Side-chain edits in an antibody Fv directed at a pseudouridine synthase

A phenylalanine that follows a proline in a surface loop is the most distinctive residue of this site, which also takes in neighbouring helices and a second loop. The target is a pseudouridine synthase from Gammaproteobacteria, possibly just one domain of it. All structures and effects described here are computed, with no laboratory measurement behind them.

Target sequence: MSDVRYPALLRALQELKQQMQQQDLWSQVAPSEKALASTQPFCVDTLEFEQWLQFVMVPTFMRMMEQNLALPNQCDISPMAQHMWQQRYDTVQQQIKRIDTLISSGS

Starting Fv: VH: EVQLLESGGGLVQPGGSLRLSCAASGFAFDLYNMAWVRQAPGKGLEWVSLLKNIADATYYADSVKGRFTISRDNSKNTLFLQMNRLRVEDTAVYFCVRLNPFTGDPSDLWGRGTLVTVSS VL: DIQMTQSPSTLSASVGDRVTMTCRASQTIYFFLAWYQQKPGKAPKLLIYQASKLQSGIPSRFSGSGSGTEFTLTISSLQPDDVATYYCQQYYDLYTFGLGTKVEIK

The two are predicted to dock like this:
């Protein structure tokens, strides 16, 4: 069942990638599968926050859309971004807030 | 409709086995982390097992490690808990719980629970 | 293993009272703390996640605060529908629940 949020989410994810690339936060090297299997939230014990965005969050949303599946109704990534980056990478944090708002408005 | 429905509970003798099922519908089952949580009568909540959406990543509370096995069948959108060598202290309502697919935040999607009674 | 200590175990208050209960973690869990409401015979209902974020559909009289090792759930004006047991849960390193706070109307 497709979700009406797909077009806006795809746009937000593409803009997030562009902003992360401009800030040197987008890596060419993927983390190990062990690192990705962390049981801690945001994989805080094994990944940098930008790695979590690139290799966990983005691919998960992309797979949901590719499979035409329902998106979640809750998303609160911004508190972690503020914790890790404070006032740095404002344009990236802005896109994270867009994604949070978009996903959390679905109900 | 997004929902979880547990089944397979019942009365079993100490040392026996039961297999619980949790039928999921209305969401991308294979992309979500899933868990079992139990509650003994009149007691609090206890985490039992976690299945990460990476298919080979399973985790267990110390109290059940080596006796319980969590698994899933994505073709049937069903989560399982195989419970072996059951003890009286395993008596509880067992809840199936869907977790956030990536942040680790809890979700508000719990099944109604299924009662397991271990009694001689 | 992260232990969660929840207090008080039972709390009795009048309708309209401000009600506060606490949860202490044995080590820092940052803000990875959830609060649940459970009524007899029902599955727990998520109220608060990330220590202070209100779950969709939960009345605004519920609020959460804290970080690190100390956390508080507050009901600003207790209603009869709020009679229940409340559990905190850490989700920083696997999961641990507190033993619960039972809220009663006087």

Numbering is sequential along each chain, and binder residues are marked heavy or light. Each variant is made from, and compared with, the best design so far, called the template.

(1) Heavy L31I, in CDR-H1, is predicted to be neutral. Isoleucine lies against target R63 and M64 just as leucine does, although heavy Y32 loses its contact with M64. This helical surface appears to accept either branching pattern in an aliphatic side chain of this size. The starting design remains the template.

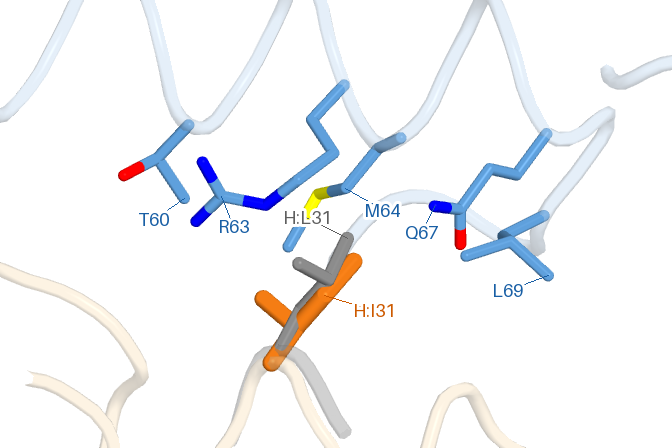
Heavy L31I near target R63 and M64, with the old side chain in gray, the new one in orange and target residues in blue. The close-ups each come from a single predicted structure, whose polar contacts are dashed; only those that persist from model to model count as bonds in the text.

(2) Light Y92W, in CDR-L3, is predicted to be strongly deleterious. The tyrosine rests against target Q40, whereas with tryptophan the complex cannot be modelled with confidence. The larger indole may not fit beside this loop, but there are no reliable new contacts to confirm that. Tyrosine is retained.

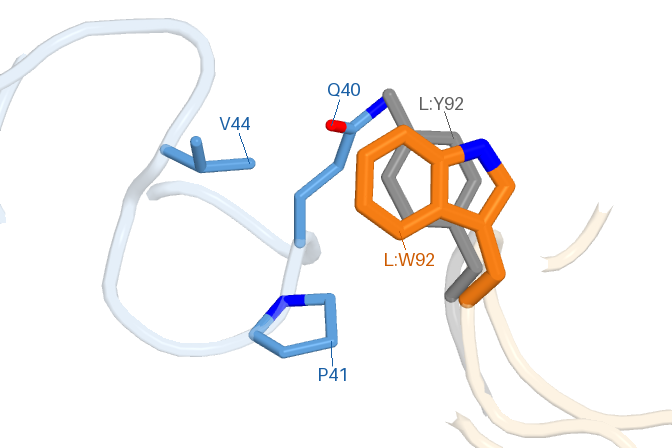
Light Y92W with target Q40, P41 and V44.

(3) With heavy T103W, in CDR-H3, the Fv is predicted to bind better. Threonine touches target F42 and W52 and makes a main-chain hydrogen bond with F42. Tryptophan gives up that bond but keeps both neighbours and extends to target C75 and I77, while light Y30 gains a contact with target H83. Broader coverage of nonpolar surface plausibly outweighs the lost bond in this setting. This variant becomes the template.

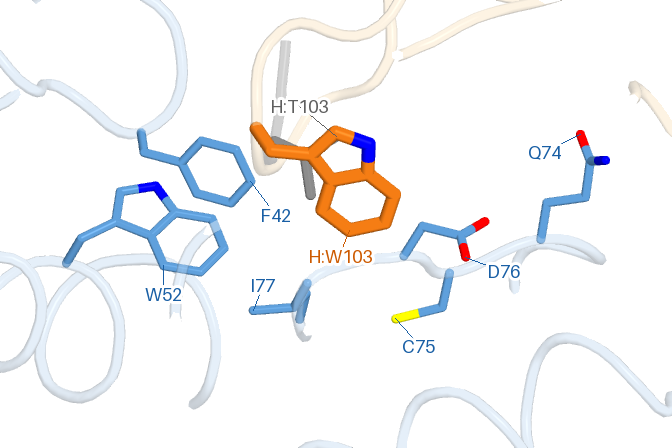
Heavy T103W among target F42, W52, C75 and I77.

(4) Heavy L50N, in CDR-H2, is predicted to bind worse. Leucine only grazes target T39, and asparagine makes no consistent contact with the target. So marginal a contact hardly explains the effect; the leucine may also support the surrounding loops in a way that a polar amide cannot. The edit is dropped.

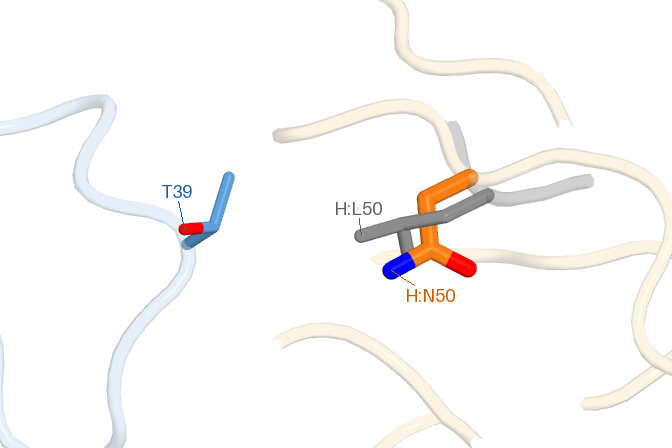
Heavy L50N beside target T39.

(5) The CDR-L1 edit light F32W is predicted to be deleterious. Tryptophan keeps the phenylalanine's contacts with target P41 and F42 and adds M80, but the heavy chain rearranges. Heavy L31 gains target T60, and heavy F102 gains target C75 and a main-chain hydrogen bond with D76. Meanwhile heavy A55, F102 and W103 lose target E33, W52 and F42, respectively. The extra bulk seems to disturb the fit elsewhere, and the template is unchanged.

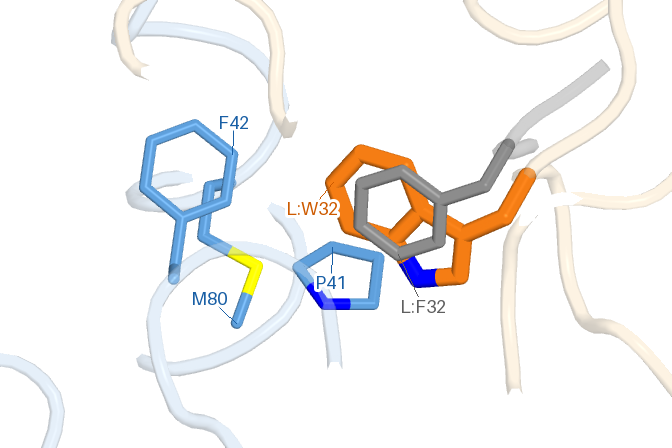
Light F32W with target P41, F42 and M80.

(6) For light F31D, also in CDR-L1, the prediction is worse binding. Phenylalanine covers target P79 and M80, a nonpolar patch that the short, charged aspartate fails to engage. Light Y49 and Q50 also lose their hydrogen bonds to target D76, and light Y30 leaves H83. A new contact between heavy W103 and target Q74 apparently does not compensate, and phenylalanine stays.

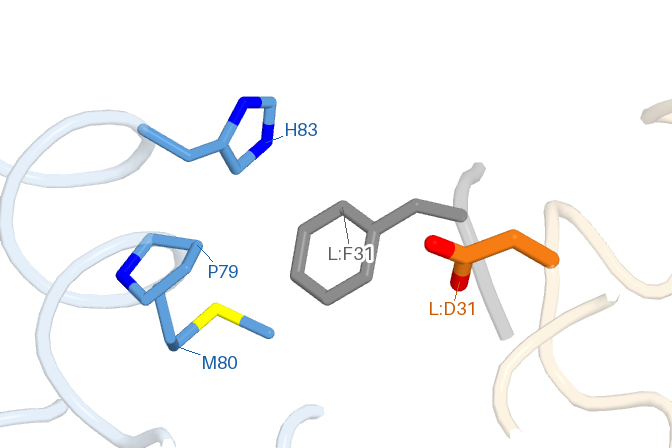
Light F31D near target P79, M80 and H83.

(7) Light Y49F, a framework edit, is predicted to be deleterious. Tyrosine lies against target Q74 and D76 and hydrogen-bonds to the latter, while phenylalanine retains only Q74. Because the two side chains differ by just a hydroxyl, the bond to D76 is the likely source of the difference. The edit is not kept.

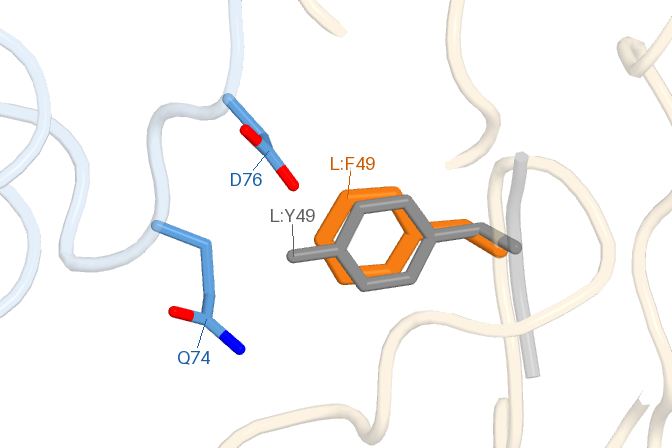
Light Y49F with target Q74 and D76.

(8) A neutral effect is predicted for light Y30H, in CDR-L1. The tyrosine touches target H83, and the smaller histidine finds no lasting partner. That contact, at the edge of the site, therefore appears to contribute little. The template keeps its tyrosine.

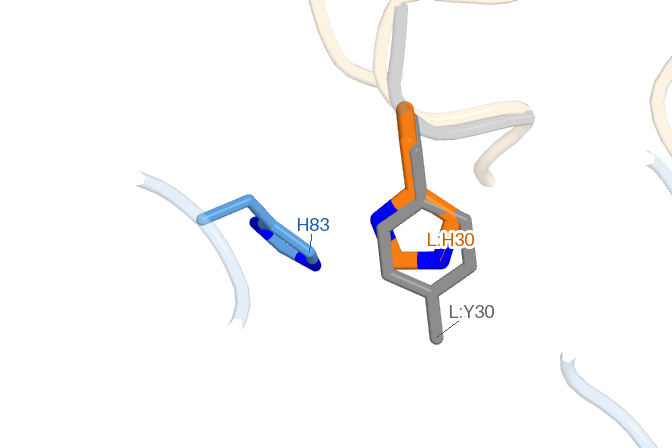
Light Y30H beside target H83.

(9) The variant carrying light Y49V is predicted to bind worse. Lacking both ring and hydroxyl, valine loses target Q74 and only brushes D76, with no hydrogen bond. Light Q50 and Q55 pick up target P79 and Q74, respectively, and light S56 bonds to target S107, while light Y30 loses H83. As in variant 7, the result suggests that this framework position needs to reach D76 with a donor. Valine is not adopted.

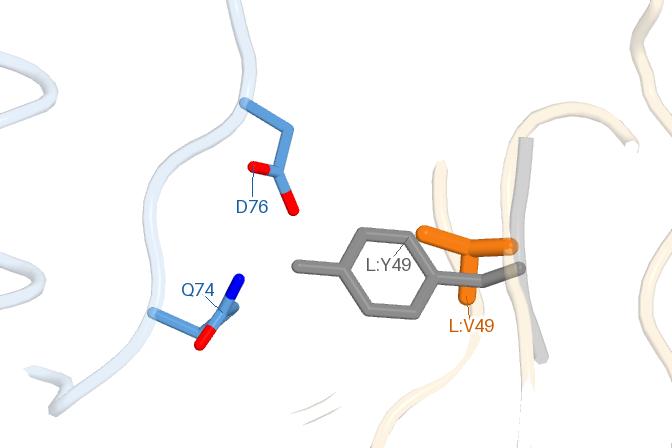
Light Y49V with target Q74 and D76.

(10) Light F31E is predicted to be deleterious. Despite its greater length, glutamate does no more than aspartate to engage target P79 and M80. Light F32 gains M80, but light Y49 loses its hold on target D76 and light Y30 leaves H83. Both acidic replacements fit the view that this patch favors a hydrophobic partner, and the nearby negative charge of D76 may add to the penalty. The template stands.

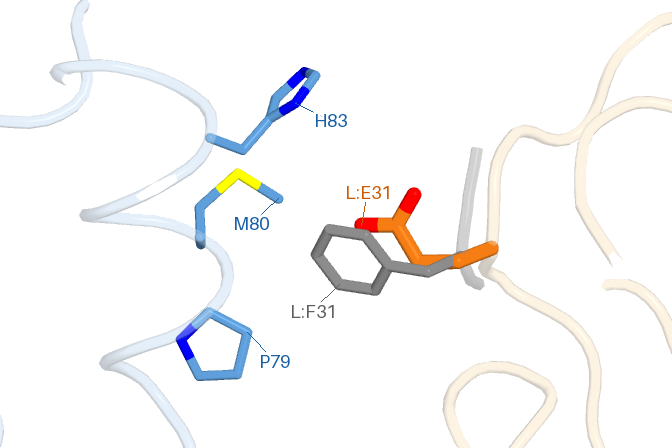
Light F31E near target P79, M80 and H83.

(11) Light F32L is predicted to bind far worse. Phenylalanine sits against target P41 and F42, but the leucine variant yields no dependable model of the complex. Flat aromatic rings pair well with proline and with other rings, which a branched aliphatic group may be unable to reproduce. The edit is discarded.

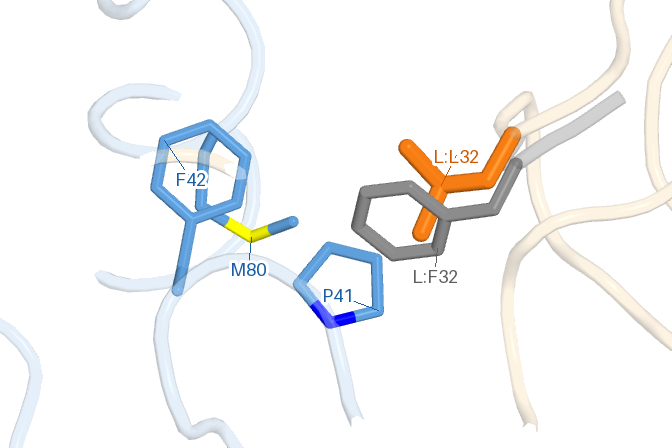
Light F32L with target P41, F42 and M80.

(12) Heavy Y59F+F102I, in CDR-H2 and CDR-H3, is predicted to be deleterious. At heavy position 59, phenylalanine still touches target T39 but lacks the hydroxyl that bonds to the A37 backbone. At heavy position 102, isoleucine keeps target T60 and F61 and adds I77, but loses M57, M64 and both the packing and the hydrogen bond with W52. Heavy A55 also leaves target E33. Either edit could be responsible, and neither is carried forward.

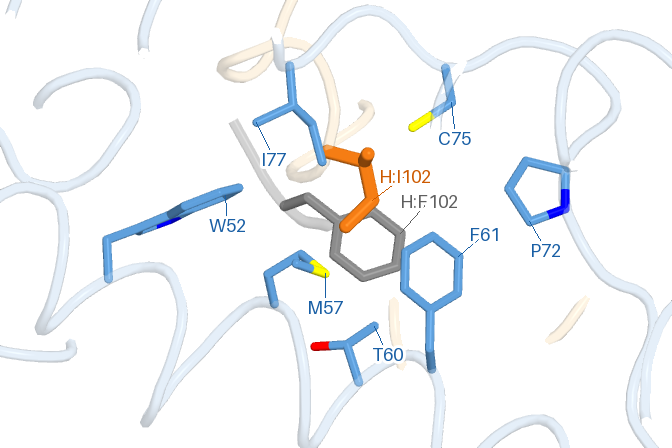
Heavy F102I with target W52, M57, T60, F61 and I77.

(13) Worse binding is predicted for light Q50W, in CDR-L2. Glutamine hydrogen-bonds to the backbone of target D76, whereas tryptophan instead contacts target F42, P79 and M80. At the same time, heavy W103 loses target F42, W52 and I77. The new indole seems to gain its nonpolar contacts at the expense of both a polar anchor and the fit of CDR-H3. Glutamine is retained.

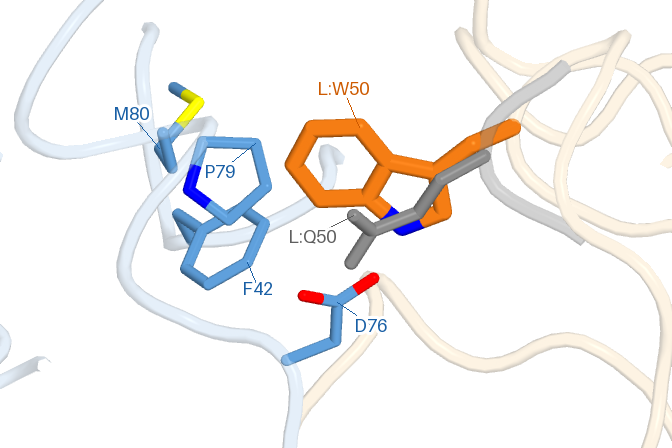
Light Q50W among target F42, D76, P79 and M80.

(14) Heavy K52N, in CDR-H2, is predicted to bind worse. Lysine runs along target A37 and donates a hydrogen bond to the S38 backbone, while asparagine only skims A37 and T39. Heavy I54, heavy A55 and light L94 lose target L36, E33 and T39, respectively, although heavy W103 gains F61. The lysine's reach probably helps secure this whole edge of the interface, and it stays in the template.

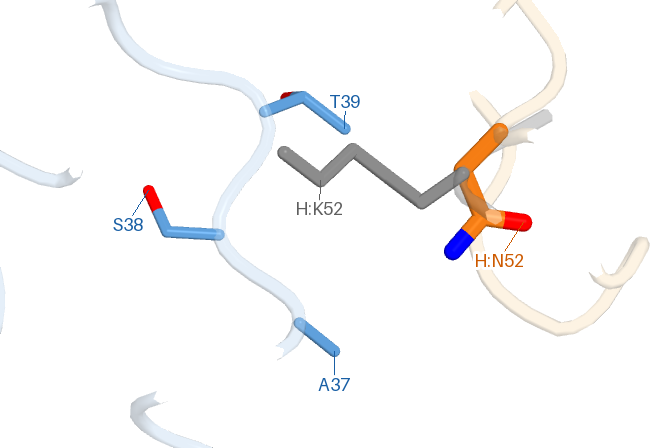
Heavy K52N with target A37, S38 and T39.

(15) Light F32M is predicted to be strongly deleterious. Methionine touches target P41 and F42 just as phenylalanine does, so the contacts alone do not explain the drop. Taken with variants 5 and 11, it suggests that an aromatic ring matters here, with the phenyl ring suiting the space better than the indole. The template is unchanged.

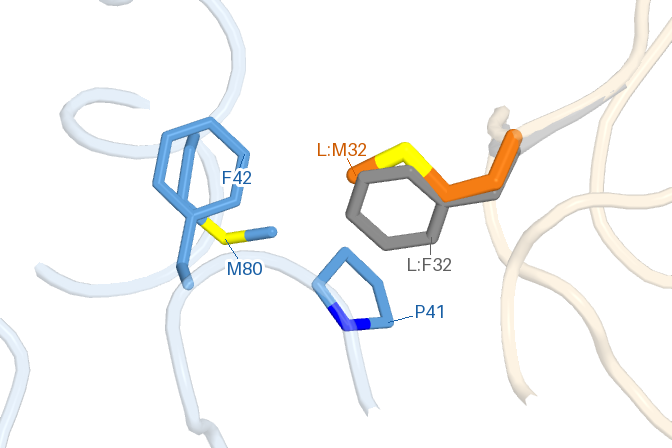
Light F32M with target P41, F42 and M80.

(16) The CDR-H3 edit heavy D105N is predicted to be beneficial. Aspartate has no consistent contact with the target, and asparagine merely grazes target P41. Heavy W103 gains target Q74 and loses F42 and W52, and heavy F102 also leaves W52. These changes offer no clear explanation, though removing a negative charge might ease burial of the loop or alter its shape. This variant becomes the template.

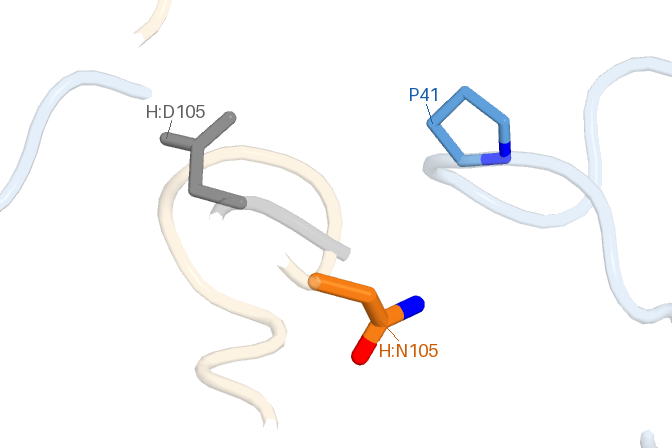
Heavy D105N beside target P41.

(17) Heavy F102L is predicted to be deleterious. In the template, phenylalanine spans target M57, T60, F61, M64, P72 and C75, bridging a helix and the adjacent loop. Leucine holds only M57, T60 and F61, and light Y30 loses target H83. The smaller side chain probably underfills this largely hydrophobic pocket, which would also fit the isoleucine in variant 12. Phenylalanine is kept.

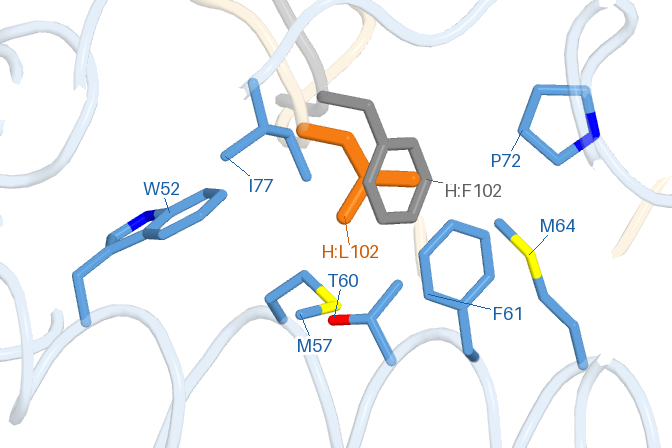
Heavy F102L with target M57, T60, F61, M64 and P72.

(18) Heavy W103T+D108E, both in CDR-H3, is predicted to bind far better. The restored threonine touches target Q74 and C75, as tryptophan does in the template, and glutamate just reaches Q74 where aspartate has no regular partner. New hydrogen bonds join heavy D30 to target Q67 and heavy N100 to the Q74 backbone, and heavy A28 meets target M64. Light Y30 and Y92 lose target H83 and P41, respectively. The gain may reflect a reseating of the heavy chain in which the bulk that helps in variant 3 is no longer needed, but it cannot be assigned to either edit alone. Both are adopted.

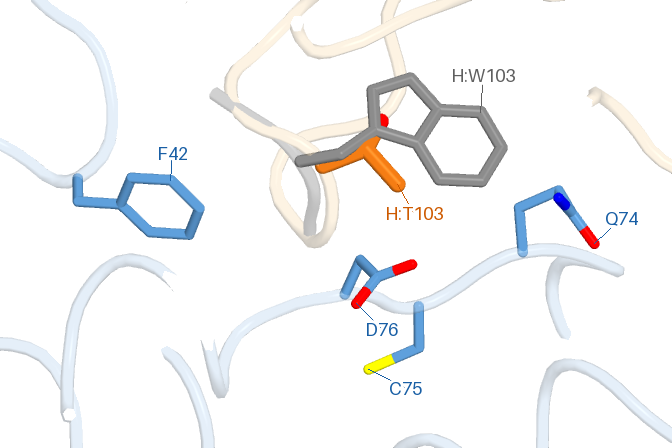
Heavy W103T with target F42, Q74, C75 and D76.

Variant 18 is the best design overall. With heavy position 103 back to threonine, it differs from the starting Fv only by heavy D105N+D108E. Its interface is modelled with confidence, and it is predicted to bind far better than the start.

Final Fv: VH: EVQLLESGGGLVQPGGSLRLSCAASGFAFDLYNMAWVRQAPGKGLEWVSLLKNIADATYYADSVKGRFTISRDNSKNTLFLQMNRLRVEDTAVYFCVRLNPFTGNPSELWGRGTLVTVSS VL: DIQMTQSPSTLSASVGDRVTMTCRASQTIYFFLAWYQQKPGKAPKLLIYQASKLQSGIPSRFSGSGSGTEFTLTISSLQPDDVATYYCQQYYDLYTFGLGTKVEIK

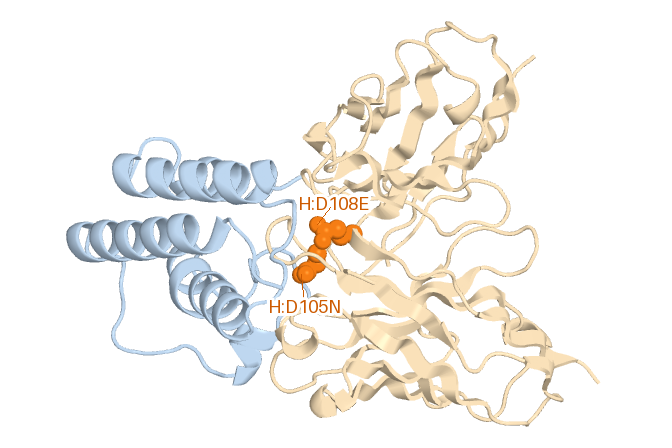
The final complex, with the target in pale blue, the binder in pale orange and the side chains that differ from the start as orange spheres.

For this target, the predictions favor aromatic side chains over the nonpolar patches. Phenylalanine is preferred at heavy 102 for the pocket around target M57, F61, M64 and P72, at light 32 for target P41 and F42, and at light 31 for target P79 and M80. Tyrosine is preferred to tryptophan at light 92, beside target Q40. The polar positions call for hydrogen-bond donors with enough reach: light Y49 for target D76, light Q50 for its backbone, and heavy K52 for the backbone of target S38. Leucine is favored over asparagine at heavy 50, while heavy 31 and light 30 tolerate the conservative changes tried.

In CDR-H3, the best predicted combination is heavy T103, N105 and E108, although the last two scarcely touch the target and the best size at 103 seems to depend on the rest of the loop. The predictions argue against acidic residues at light 31, aliphatic replacements at light 32 or heavy 102, loss of the hydroxyl at light 49, and tryptophan at light 32, 50 or 92.